Mutating a minibinder against the archaeal nuclease YqgF

The target is the pre-16S rRNA-processing nuclease YqgF from Archaea, or possibly one domain of it: MAYRLLQVLEKKGVSPVLVDVSDPLPDPDGWWFGTPREVETFAGNGVAADAESVNDAVEEWWRRYRKRPTIQRLVVGIDPGPRPGCAWLGDDAILGKTSLESIEAAVHHVRSLKSLHGPIEVLVRVGHGAPVQRDRFINAALQHGWSVEVVNEHRTSQGGSRHEHEASALKIAQKSGDEVREWRTIAPTDGEVKDWQRRSRRASKGAITISTALATAVCMGAMTMAQALLASGYSSSGVETAD

The starting binder has 64 residues: MTYVNSTEFEFEDGSTQTVDFEIDEDADGIKQTPLNAEDPDPKVTRIRPRRFPSRAAWEAARAR

Co-folded model of the target and the binder:
Amino acid sequence: MAYRLLQVLEKKGVSPVLVDVSDPLPDPDGWWFGTPREVETFAGNGVAADAESVNDAVEEWWRRYRKRPTIQRLVVGIDPGPRPGCAWLGDDAILGKTSLESIEAAVHHVRSLKSLHGPIEVLVRVGHGAPVQRDRFINAALQHGWSVEVVNEHRTSQGGSRHEHEASALKIAQKSGDEVREWRTIAPTDGEVKDWQRRSRRASKGAITISTALATAVCMGAMTMAQALLASGYSSSGVETAD
Amino acid sequence: MTYVNSTEFEFEDGSTQTVDFEIDEDADGIKQTPLNAEDPDPKVTRIRPRRFPSRAAWEAARAR
């Protein structure tokens, strides 16, 4: 087991320290690999592995604690609208930008960035234009517990190219805004509510259609589709693993 | 990190019903456990989301 573990770690560029079981860990908060019995017996951040599971154990560990630059603060700028621009900074360094297909995709993207970079703080900055789409994003961001600021911009990127939306998002990310802590009231149309009900039927493979009350909550960003399906009595393994 | 998302549904008579989930969010994803999840009456006049930092905080708020 140890030889195969070292080979797998070497392919990933990791240099482990071999520690006798009777010795204290070099770093009591550090990660270590051991047999399932050792992991059950000793405290700390143990990862169970044996001769047949070593590759899977390393891949699982790598996925959880990926070797990437540690950042303290993730700042994400959103140029709101039906096709929002998104730009993100790690400790004030520009890490990337993109255009997204919806506000819901923007929320998912921020969650993915948080998972990827492991920041201590998440701040989202959203432009003041497109108030319905802006407020949907604000509501979802507040439900995720992210810090939210609204940035006052002189122009909106609505109707512009994806390049203009990305550039606007970057300017928003770099600019301090006004803190927002309060839920925004949104009045969805009957058509929007019915669209979310249709989506619920697709997501449940035809088993249920969520009520208008639940669909309204999903539309406003107060609730996820997975939560709405559970509240409707739909039970699925996908709910336990999906957002 | 574990927290509670509570969605409050208010009805015309001023009564309320909540749909509540305990969320365990970490680097690997999100797990959602229903604490109180029942389809609300369709005659809802207002919906208010709330986030509680723990299940204990959520329980304390329900006792009031």

The site is largely helical. In the starting model, the binder's strand residues F9, V19, F21 and I47 cover a mostly nonpolar patch that includes target A213, A217, M220, M223 and L230. Target Q143 and Q227 offer polar groups nearby, and binder loop residues reach target R111 and K114. Every structure and outcome here is computed, not measured. Each design mutates the best one so far, called the incumbent, and all mutations are in the binder.

D28S/Q32P against the starting design: predicted advantage to the variant. Proline gives up Q32's hydrogen bond to target Q227 but rests against both Q227 and L230. Binder N5 gains hydrogen bonds to target Q143, Q227 and the A222 backbone, while position 28 has no lasting contact before or after. The contacts point toward the proline, but neither mutation is tested alone. Both carry forward.

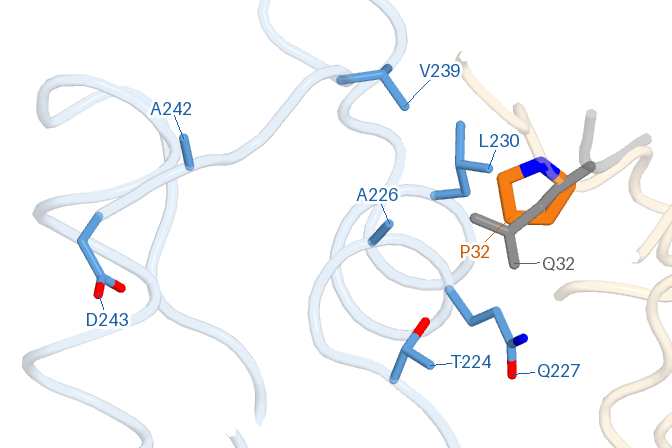
Q32P near target Q227 and L230, with the old side chain gray, the new one orange and target residues blue. Each close-up shows one of several predicted models, with close polar atoms joined by dashes; the discussion ignores those that don't recur across predictions.

With F9D, predicted binding goes down sharply. F9 lies against target A213, A217 and M223, and with aspartate there the binder cannot be placed reliably. The likely cost is twofold: a large nonpolar contact disappears, and a carboxylate would have to shed water with no partner to compensate.

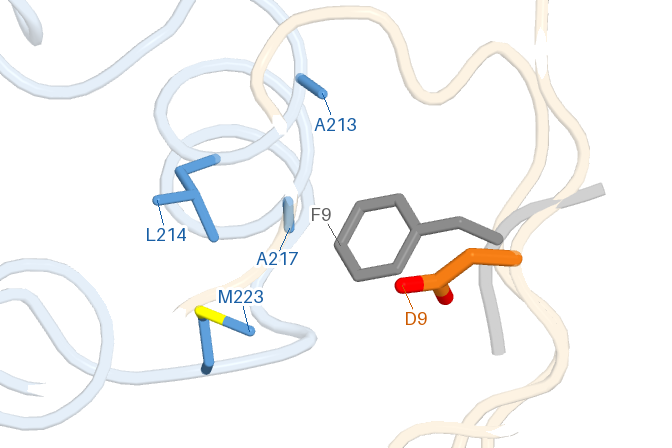
F9D overlaid on the incumbent's pose, beside target A213, L214, A217 and M223.

The expectation is that E38D/I47H greatly weakens binding. Binder I47 sits on target T216, A217 and M220, whereas E38 only grazes A231. The variant has no dependable pose. Polar histidine plausibly suits that surface less well than isoleucine, though E38D may contribute.

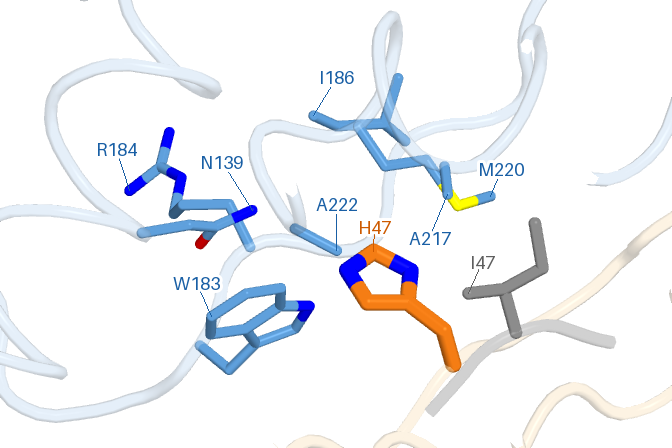
I47H among target W183, A217, M220 and A222.

The E38I/R51P variant is modelled as a much weaker binder than the incumbent. Binder R51 contacts target Q143 and G145 and hydrogen bonds to the Q143 backbone, and the variant's placement is uncertain. Proline removes a long side chain and tends to distort a strand. Either could matter, as could the change at the peripheral position 38.

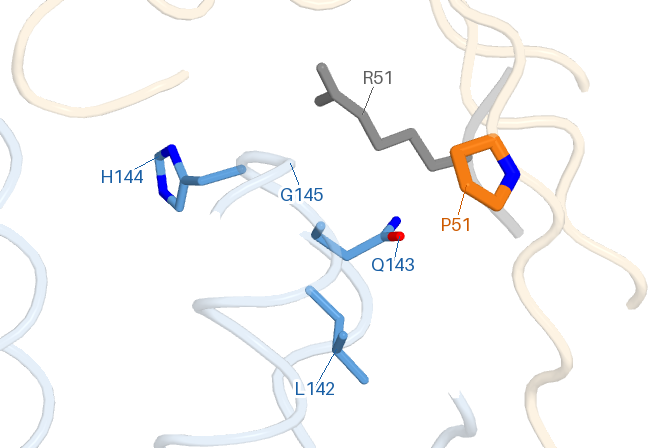
R51P superimposed on the incumbent's pose, with target L142, Q143, H144 and G145.

Here N5Q/R50Y lowers predicted binding. Glutamine, longer by a methylene, keeps the hydrogen bond to target Q227 but merely leans on Q143 and loses the bond to the A222 backbone. Position 50 skims target Q143 either way, and binder D39 loses its backbone bond to target A231. Asparagine's shorter reach seems the better fit, although the mutations are not separated.

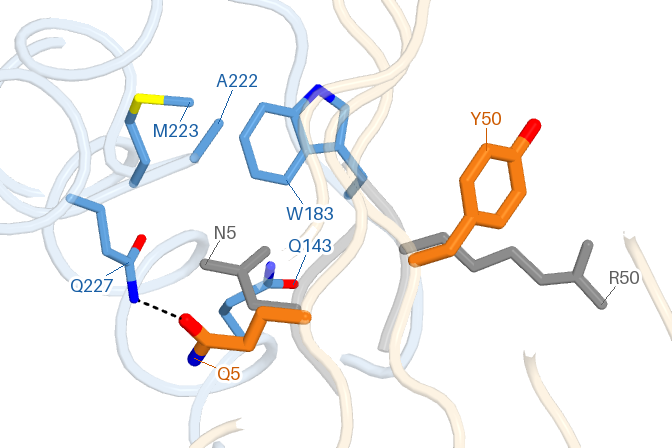
N5Q and R50Y with target Q143, W183, A222 and Q227.

G29N/I30E against the incumbent: the computed advantage goes to the variant. I30 hardly reaches target R111, but glutamate lies along it and forms a salt bridge. Position 29 has no persistent contact in either form. Pairing an acid with the arginine is the natural explanation, though replacing glycine could also alter the loop. Both mutations join the incumbent.

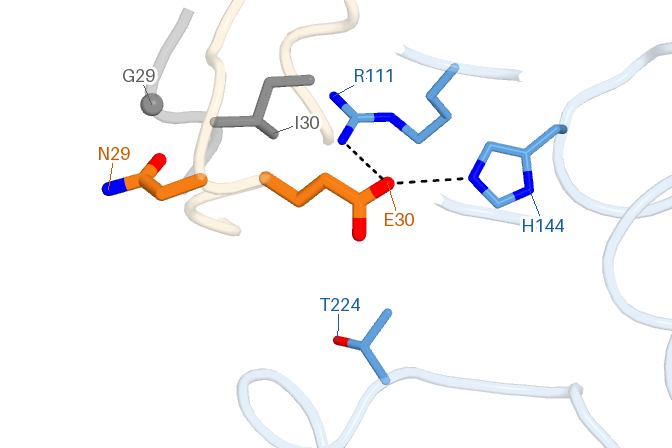
I30E and G29N with target R111, H144 and T224.

With T7W/R55L, modelled binding falls steeply. T7 hydrogen bonds to the backbone of target A222 and touches M223. Tryptophan contacts both but makes no such bond, and binder N5 loses its bonds to target A222 and Q227, although binder F21 gains contact with A231. Position 55 stays off the interface. The bulky ring probably disturbs a closely fitted polar cluster.

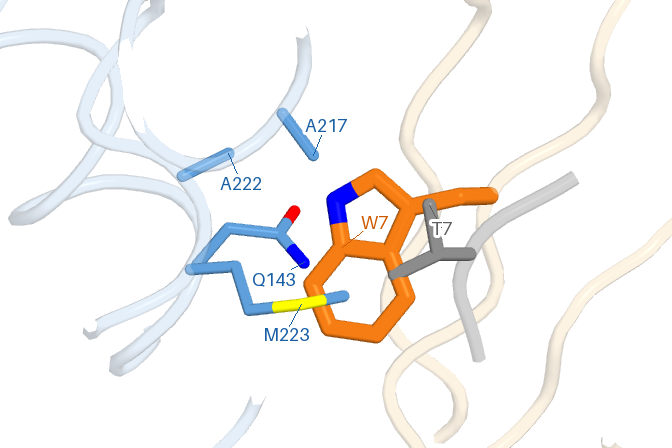
T7W beside target Q143, A217, A222 and M223.

The prediction is that E30Q/R51W weakens binding severely. Glutamine lacks the charge for the salt bridge to target R111. Tryptophan replaces a flexible arginine that runs along target Q143, H144 and G145 and bonds to the Q143 backbone. No trustworthy pose emerges, and either mutation could be responsible.

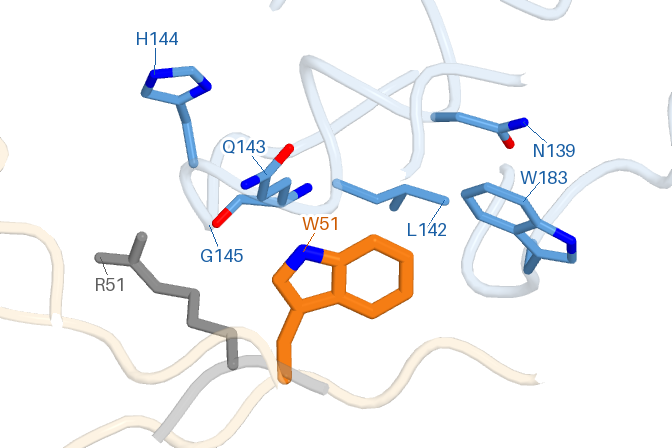
R51W near target Q143, H144, G145 and W183.

The T7L/A37V variant is a weaker predicted binder than the incumbent. Leucine, like tryptophan, touches target A222 and M223 without threonine's hydrogen bond, and binder N5 loses its bonds to Q143, A222 and Q227. Valine contacts target A231 as alanine does, and the binder's P40 backbone gains a bond to S211. Nonpolar contact at position 7 appears a poor substitute for the hydroxyl.

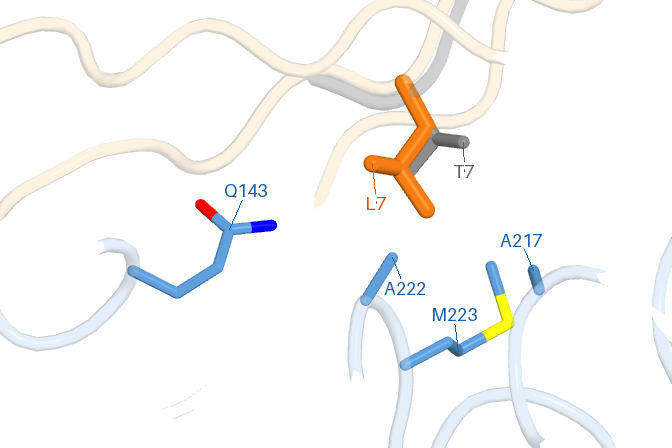
T7L with target Q143, A217, A222 and M223.

Here A37S/P40A lowers computed binding by a wide margin. Serine adds a hydrogen bond to the backbone of target A231. Alanine, however, loses proline's contact with target L214 and only brushes S211 and A213, and binder N5's hydrogen bonds disappear again. Perhaps the rigid proline helps seat the loop. An added hydrogen bond does not guarantee a better interface.

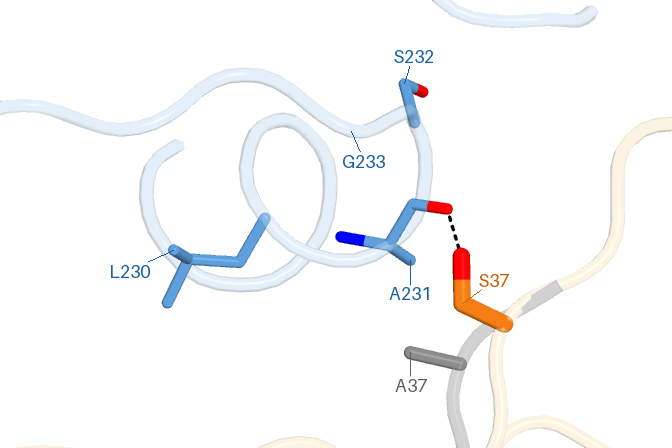
A37S beside target L230, A231, S232 and G233.

F9L/I23V against the incumbent: the incumbent has the predicted advantage. Leucine holds none of F9's contacts with target A213, A217 and M223, and position 23 remains marginal. Binder E30 gains a bond to target Q227, while binder P49 leaves A222. Taken with F9D, this suggests that position 9 needs the ring's size and shape as well as its nonpolar character.

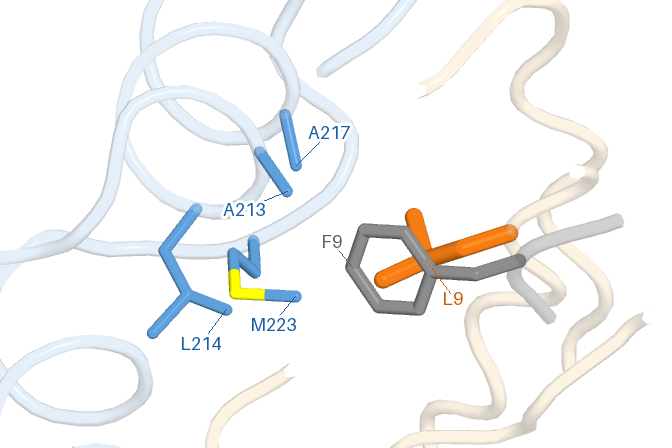
F9L near target A213, L214, A217 and M223.

With T7D/E38D, expected binding drops heavily. The variant cannot be positioned with confidence, so only the old contacts guide us. Charged aspartate cannot donate a hydrogen bond to the target's A222 backbone as threonine can, and it would sit beside nonpolar M223. That seems a likelier cause than shortening E38, which scarcely meets the target.

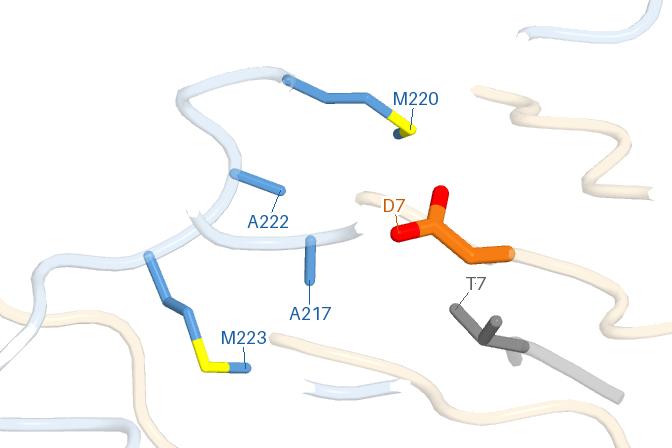
T7D among target A217, M220, A222 and M223.

The forecast is that D26T/R51Q weakens binding greatly. Glutamine retains the bond to the target's Q143 backbone but loses arginine's close contact with Q143, H144 and G145. Position 26 loses a glancing contact with target R66, and binder N5's hydrogen bonds vanish. Arginine may therefore supply a useful surface as well as a hydrogen bond.

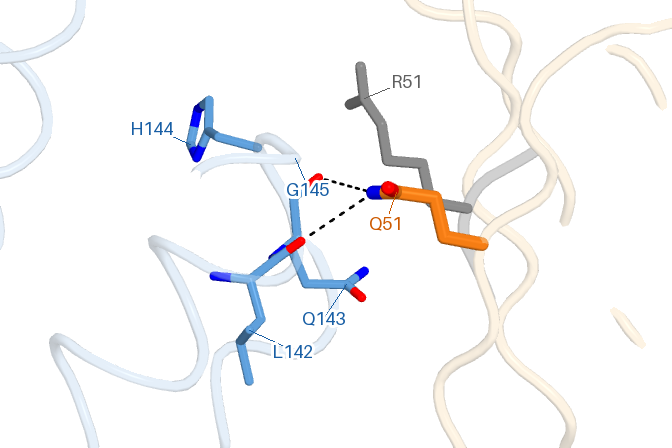
R51Q beside target L142, Q143, H144 and G145.

The Y3F variant is predicted to be a stronger binder than the incumbent. Tyrosine only skirts target Q143 and H144, whereas phenylalanine settles against H144. Binder E30 also shifts, trading its packing against target R111 for contact with T224 and hydrogen bonds to T224 and Q227. This mutation comes alone, so it earns the credit; removing the hydroxyl presumably lets the ring sit closer. Y3F carries forward.

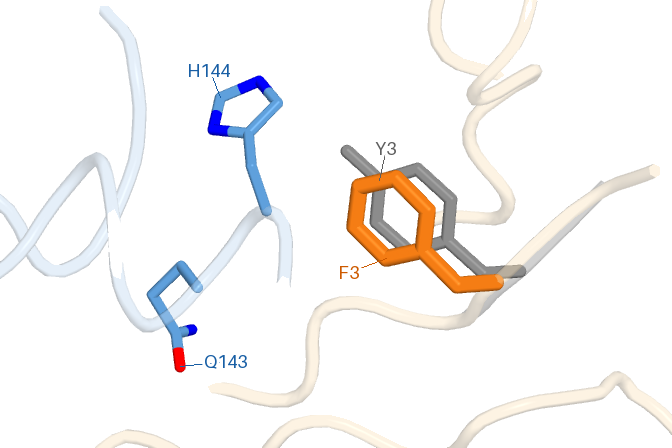
Y3F with target Q143 and H144.

Here F21Y lowers modelled binding. The ring still lies on target Q227 and L230, and tyrosine adds hydrogen bonds to the Q227 and A231 backbones. Binder N5 and the R50 backbone also gain contacts with target Q143. Yet N5 loses its bonds to target A222 and Q227, and binder D39 comes away from L214. Accommodating the hydroxyl may shift the binder at the expense of other contacts.

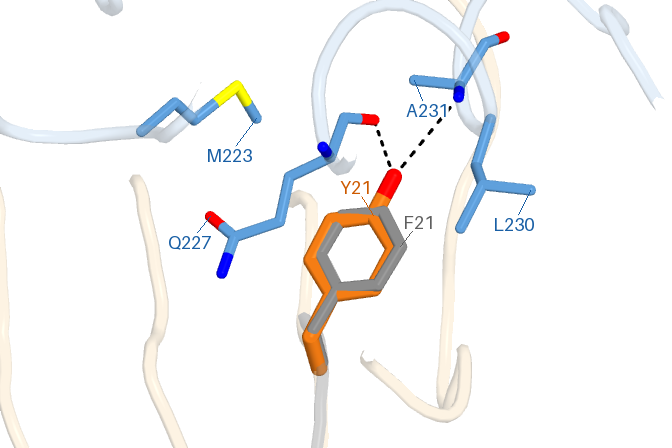
F21Y near target M223, Q227, L230 and A231.

The best design overall carries Y3F/D28S/G29N/I30E/Q32P, has a confidently modelled interface, and is predicted to bind far better than the start: MTFVNSTEFEFEDGSTQTVDFEIDEDASNEKPTPLNAEDPDPKVTRIRPRRFPSRAAWEAARAR

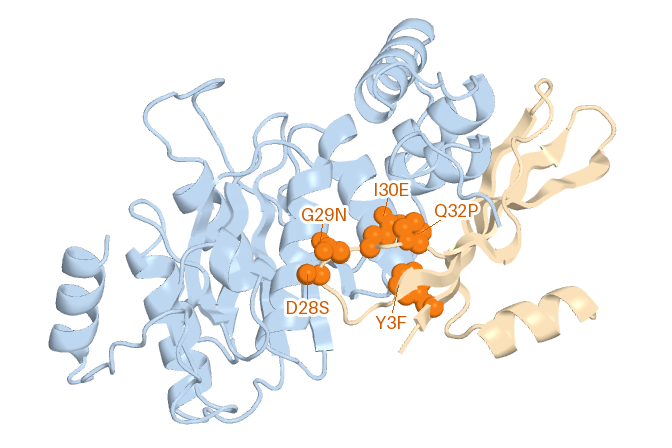
The whole final complex, with the target pale blue, the binder pale orange and side chains that differ from the start as orange spheres.

Against this target, the predictions favor a nonpolar core with closely fitted polar contacts beside it. In the core, they favor phenylalanine at binder position 9 over target A213, A217 and M223, phenylalanine at 21 and proline at 32 against Q227 and L230, and isoleucine at 47 against T216, A217 and M220. Binder V19 adds contact with target M223, and binder P40 with A213 and L214.

Beside the core, they favor short polar side chains at binder positions 5 and 7. Asparagine and threonine both bond to the target's A222 backbone, and N5 also reaches Q143 and Q227; many of the weaker predicted binders lose some of these bonds. Around target H144, they favor phenylalanine at 3 and arginine at 51. They also favor glutamate at 30, which first pairs with target R111 and in the final model bonds to T224 and Q227.

The predictions argue against a smaller or charged residue at 9, a larger or acidic one at 7, a longer one at 5, histidine at 47, replacement of P40 or R51, and a ring hydroxyl at 3 or 21. The evidence is cleanest at positions 3, 9 and 21, where single mutations are tested. The other preferences are inferred from paired mutations and their contacts.